User: The target is an AlpA family phage regulatory protein from Enterobacterales, possibly just one domain: MKAQNHSLSALPTTGMIRPKNLALLLGISESTIWRKVKNGTLPRPIKLSERVSAFDAIEINHWLVECRGETL
The starting binder is a nanobody: QVQLVESGGGVVQPGRSLRLSCAASGSTSSILLMGWYRQAPGKQRELVASIFISDGMTNYADSVKGRFTISRDNSKNTMYLQMNSLKPEDTAVYYCYARAVFTSSGGYVLLIEYWGQGTQVTVSS
How does it sit?

Advisor: Numbering each chain sequentially, the binder's CDR3 runs along target N5 to L11, pairing backbones, and also meets target L25, L26 and L64. CDR2 covers target I28, T32, R35 and K36, while CDR1 touches target L64. All structures and binding outcomes here are computed predictions, not measurements.

User: The first design swaps binder S29→I and F52→S. S29 grazes target R68 and E70, and F52 rests on target I28 and K36. What happens?

Advisor: Predicted affinity is lower, and no reliable pose emerges. Losing the ring's nonpolar cover may be responsible, but the swaps cannot be separated.

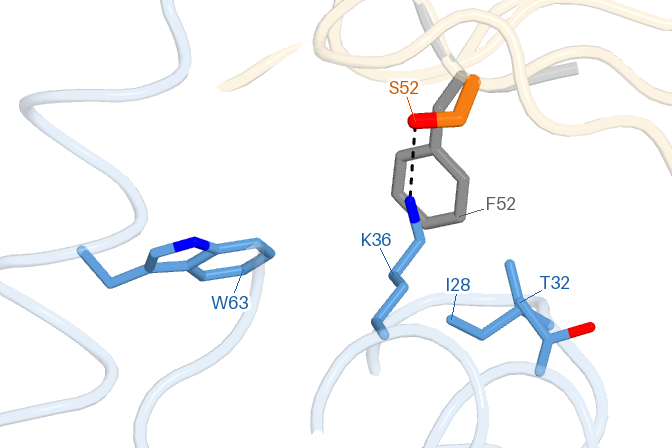
F52→S near target I28, T32, K36 and W63, with the old side chain gray, the new one orange and target residues blue. Throughout, dashed lines are the polar contacts of just the one model drawn; the text counts only contacts that most of the models share.

User: What about F52→L with T103→H? Binder T103 only brushes target V65 and L72.

Advisor: This pair is predicted to be harmful, again leaving the pose uncertain. Leucine may not replace a flat ring against target I28 and K36, or histidine may fit poorly.

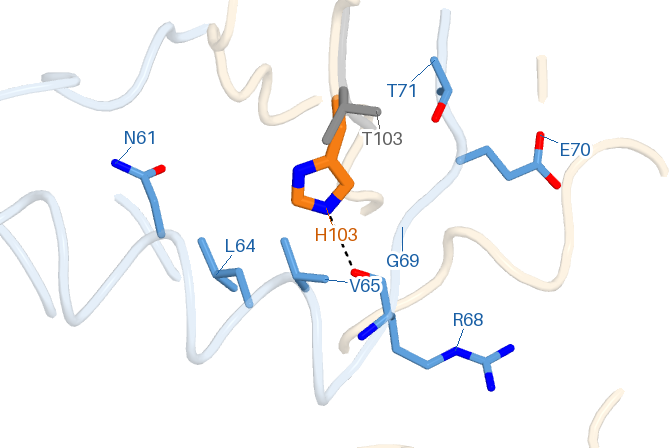
T103→H near target L64, V65 and R68.

User: And S54→K with R99→K? Binder S54 has no lasting contact, while R99 lies against target L25 and L26 and hydrogen-bonds to both backbones.

Advisor: Predicted affinity increases, making this the running best. K54 hydrogen-bonds to the backbone of target E66 and touches target C67. K99 keeps the bond to target L25 and the packing on target L26. Binder V101 gains target V65, while Y97 loses its bond to target G27. Lysine's longer reach at 54 plausibly adds an anchor, though either swap could contribute.

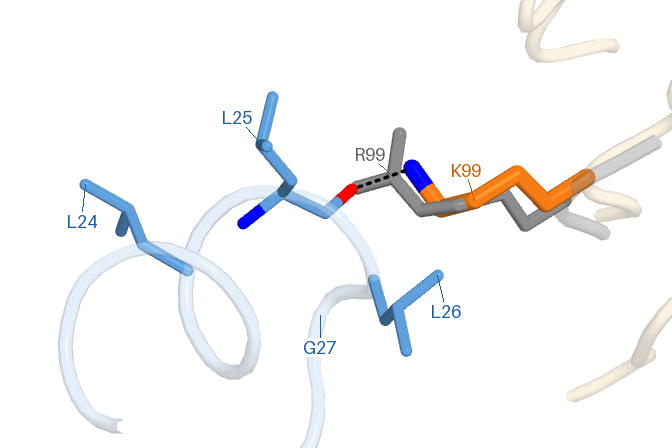
R99→K beside target L24, L25, L26 and G27.

User: From there, consider D55→L, T58→S and Y97→K. Binder D55 forms a salt bridge with target K36 and a hydrogen bond with target T41. T58's backbone bonds to target R35, and Y97 skims target G27.

Advisor: They are predicted to diminish binding sharply, with no dependable pose. Leucine can make neither of aspartate's polar interactions, so that swap is a natural suspect among the three.

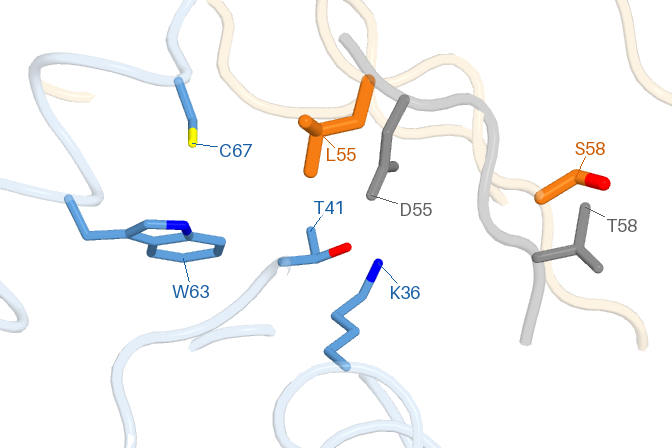
D55→L and T58→S, with target K36, T41, W63 and C67.

User: How do S29→L and I31→L fare? In the running best, both binder backbones bond to target G69, and S29 touches target T71.

Advisor: Predicted affinity is about unchanged. L31 keeps its bond, L29 retains only the contact with target T71, and binder I53 picks up target G69. These side chains seem to matter little, and neither swap is kept.

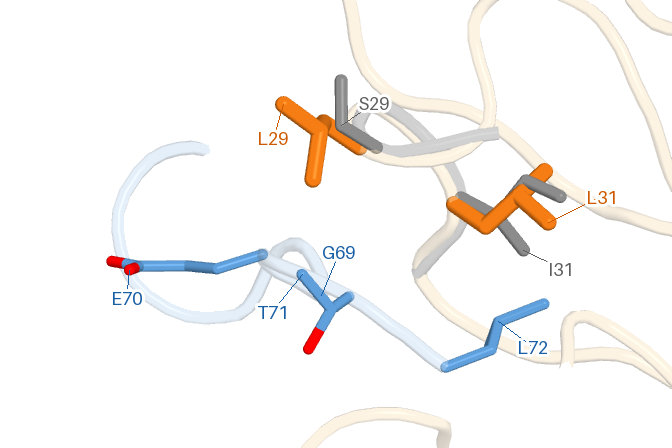
S29→L and I31→L beside target G69 to L72.

User: Suppose I31→D comes with L33→Y. Binder I31 has that backbone bond, and L33 hardly reaches target L26 and I28.

Advisor: The combination is predicted to be neutral and is set aside. D31 adds a hydrogen bond to target T71, and Y33 bonds to the backbones of target L26 and G27 while touching target I28. However, binder K99 loses target L25 and L26, and N59 loses its bond to target S29. Gains and losses may cancel.

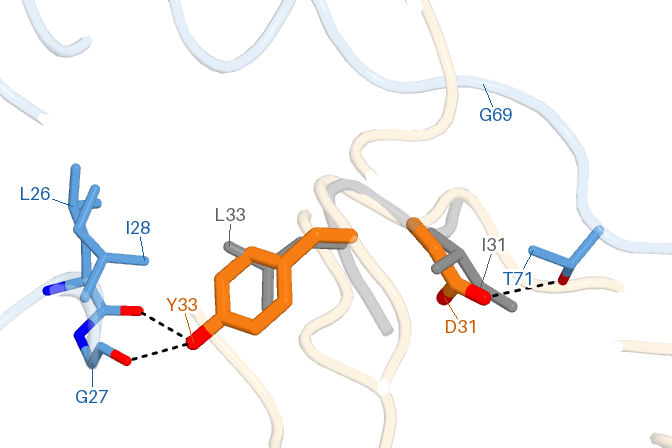
I31→D and L33→Y, with target L26, G27, I28, G69 and T71.

User: What of N59→I, T103→I and E113→L? Binder N59 touches target I28 and hydrogen-bonds to target S29 and T32. T103 grazes target V65, and E113 pairs backbones with target S7.

Advisor: These are predicted to boost binding, and all three enter the running best. I59 gives up the hydrogen bonds and packs against target I28 and T32, I103 settles on target V65, and L113 preserves the backbone pairing. Binder K99 regains its bond to target L26, although L111 loses target L64. Burying nonpolar surface probably helps, but no swap earns the credit alone.

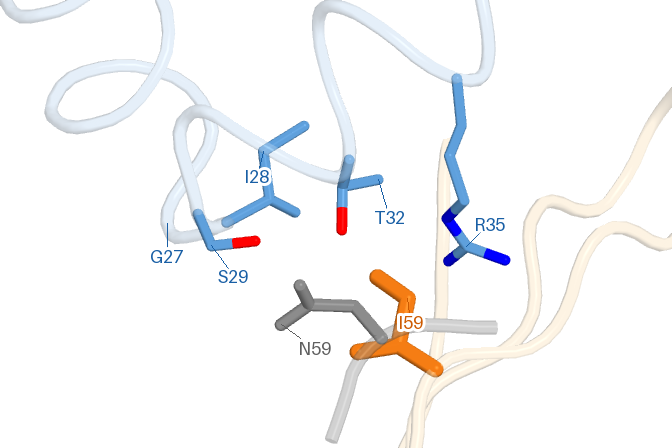
N59→I among target I28, S29, T32 and R35.

User: Then S30→G and T58→L? Binder S30 brushes target R68, and T58 bonds to target R35 through its backbone.

Advisor: Predicted affinity is higher, so this becomes the running best. L58 keeps the bond, and G30 only skims target R68 and G69. Binder L32 gains target L64, while binder S29 and I31 lose their bonds to target G69. Glycine may let CDR1 resettle, but the contacts offer no clear explanation.

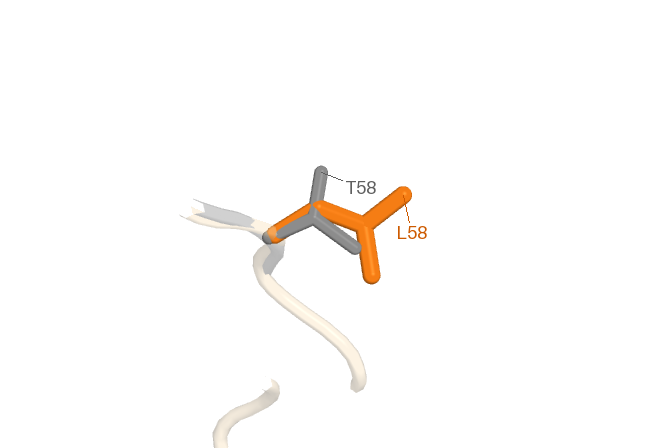
T58→L, with no target residue close enough to draw.

User: What follows from G30→D and L33→T? Binder G30 is just within reach of target R68 and G69, as L33 is of target L26 and I28.

Advisor: Predicted affinity decreases steeply. D30 makes a salt bridge with target R68 and binder S29 regains target G69, but T33 scarcely meets the target and binder K99 loses its bond to target L26. Altered loop shape might outweigh the new charge pair, though the contacts do not explain so large a drop.

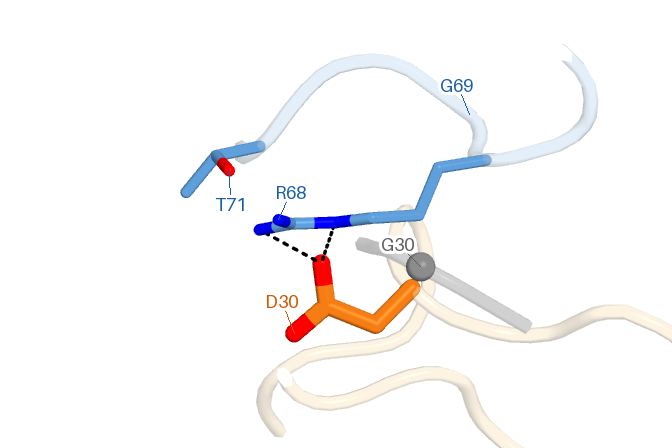
G30→D near target R68, G69 and T71.

User: Take F52→S, I53→T and L110→W. Binder F52 still covers target I28 and K36, I53 grazes target G69, and L110 rests on target A10.

Advisor: The design is predicted to be strongly deleterious, and its pose is unresolved. Serine again removes the ring at 52, and bulky tryptophan could also crowd the paired strands.

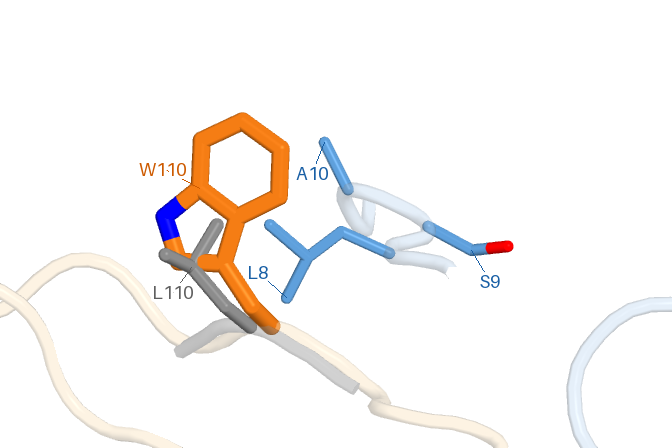
L110→W beside target L8, S9 and A10.

User: And L33→F, F52→E and I53→H? Of the old binder residues, only F52 packs firmly, against target I28 and K36.

Advisor: Predicted affinity is much lower. E52 forms a salt bridge with target K36 but leaves target I28, which F33 now touches. H53 finds no stable partner, and binder K54 and K99 lose their bonds to target E66 and L26, respectively. A charge seems a poor substitute for the ring, although the other swaps may share responsibility.

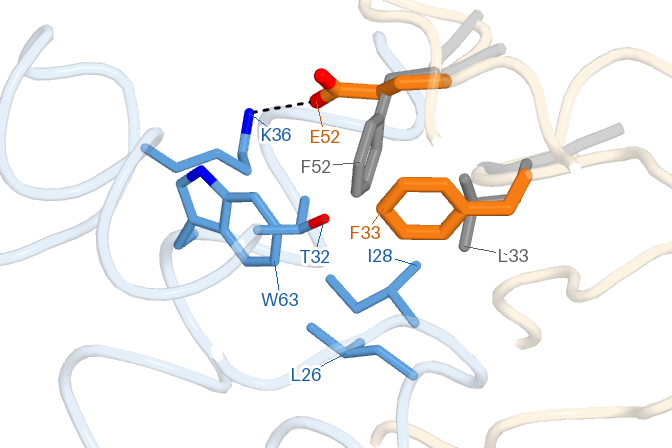
F52→E and L33→F, with target L26, I28, T32, K36 and W63.

User: How about L33→D with V109→G? Binder L33 sits at the edge of target L26 and I28, and V109 lies against target N61 and L64.

Advisor: They are predicted to diminish binding. D33 has no consistent contact, and G109 offers only a backbone bond to target N61. Despite some gains nearby, binder L32 loses target L64 and I59 loses target I28. Thinner cover over these nonpolar residues is a plausible cause.

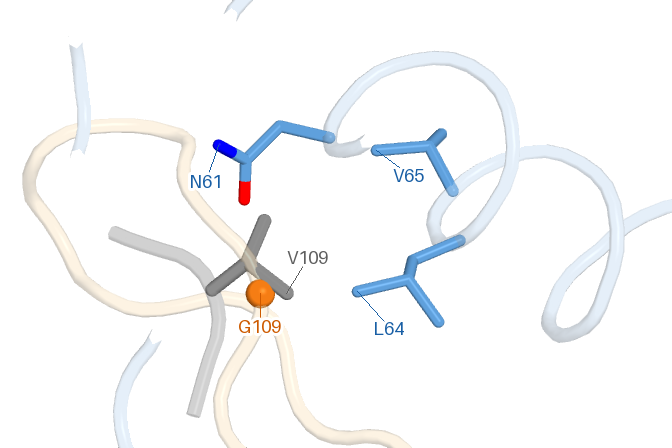
V109→G beside target N61, L64 and V65.

User: What do L58→F and L110→N do? Binder L58 has the backbone bond to target R35, and L110 touches target A10.

Advisor: They are predicted to be harmless, without displacing the running best. F58 retains the bond, which needs no particular side chain, and N110 shifts to target L8. Position 110 apparently tolerates a modest polar residue.

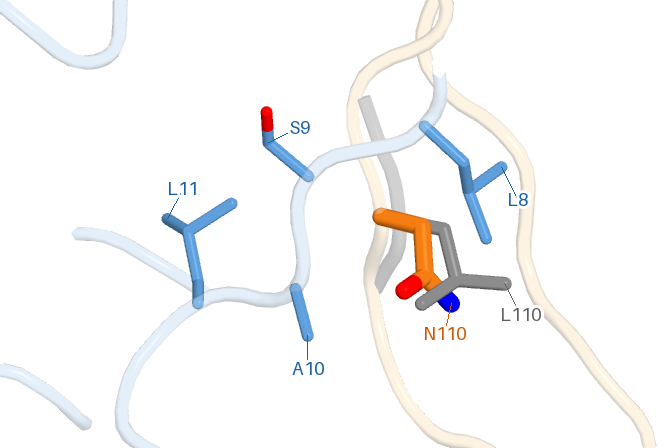
L110→N beside target L8 to L11.

User: Consider V101→I and I112→N. Binder V101 packs against target L64 and R68, with a backbone bond to the latter, and I112 touches target H6 and L8.

Advisor: Predicted affinity hardly moves, and the running best stands. I101 keeps valine's contacts and adds target C67, while N112 holds only target L8. Other contacts come and go, including the loss of binder K54's bond to target E66, perhaps leaving an even trade.

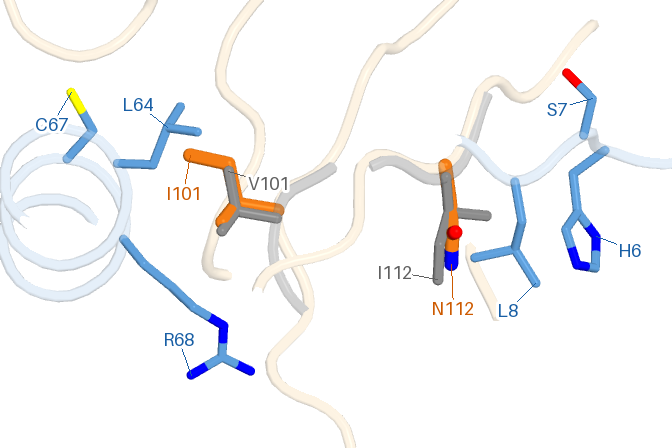
V101→I and I112→N, with target H6, L8, L64, C67 and R68.

User: What about G30→S, F52→Y and L111→R? Binder G30 brushes target R68 and G69, and F52 covers target I28 and K36. L111 pairs backbones with target S9 and nestles among target L11, L25 and L64.

Advisor: The set is predicted to be very harmful, with no trustworthy pose. Burying arginine's charge among leucines is likely costly, though tyrosine's hydroxyl or the loss of glycine could contribute.

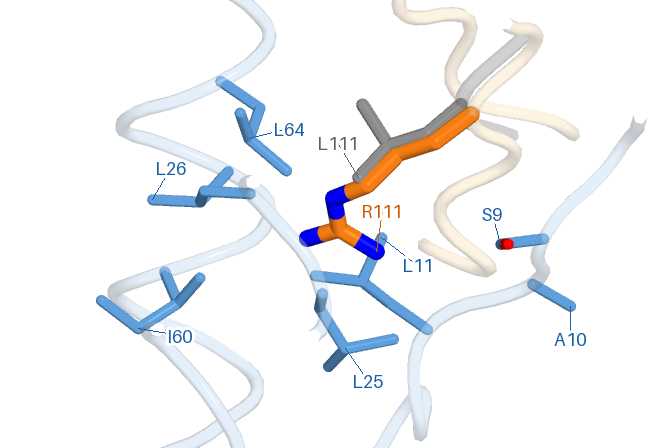
L111→R laid onto the earlier design's pose, near target L11, L25, L26, I60 and L64.

User: And I112→L, L113→I and Y114→F? Binder I112 touches target H6 and L8, L113 pairs backbones with target S7, and Y114 rests on target H6.

Advisor: These are predicted to be neutral and are not kept. L112 holds target L8 and I113 preserves the pairing, but contact with target H6 fades. CDR1 gains contacts with target E70 and L72, while binder K54 loses its bond and L111 leaves target L25. The intact pairing may explain the tolerance.

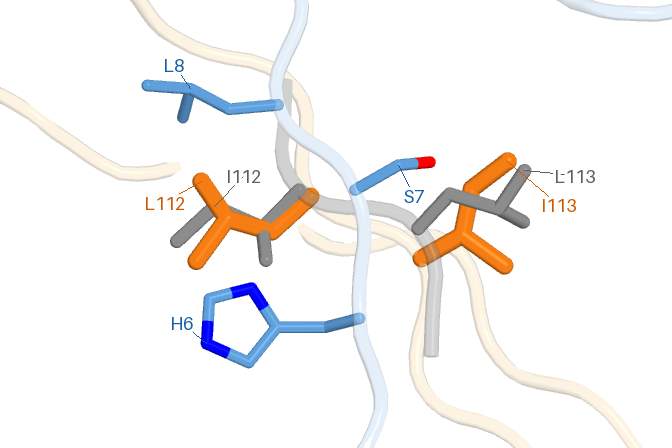
I112→L and L113→I along target H6, S7 and L8.

User: Which design comes out best overall?

Advisor: The one carrying S30→G, S54→K, T58→L, N59→I, R99→K, T103→I and E113→L. Its predicted affinity is far higher than the start's, with moderate confidence in the modelled interface.
Its sequence is: QVQLVESGGGVVQPGRSLRLSCAASGSTSGILLMGWYRQAPGKQRELVASIFIKDGMLIYADSVKGRFTISRDNSKNTMYLQMNSLKPEDTAVYYCYAKAVFISSGGYVLLILYWGQGTQVTVSS

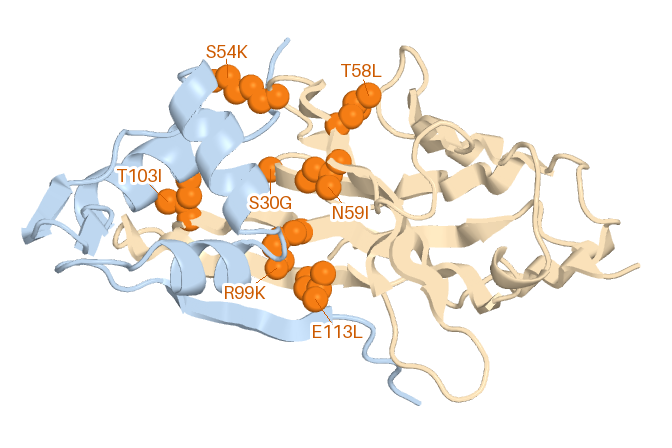
The whole final complex, target pale blue and binder pale orange, with side chains that differ from the start as orange spheres.

User: What does this target want from a binder?

Advisor: The predictions favor backbone pairing from binder L111, L113 and W115 to target S9, S7 and N5, with nonpolar side chains alongside. Binder L111 fits among target L11, L25 and L64, with L32, V101 and V109 also covering target L64, and I103 on target V65. In CDR2, they favor F52 and I59 over target I28, and acidic D55 facing target K36 and T41. Lysines at binder 54 and 99 reach the target backbone at E66 and at L25 and L26, and glycine appears to suit binder 30.

The predictions argue against replacing binder F52, removing D55's charge, stripping V109's side chain or putting a charge at 111. An added salt bridge does not guarantee higher predicted affinity, and binder 29, 31, 112 and 114 appear more forgiving. Because every design combines swaps, each single-position preference remains an inference.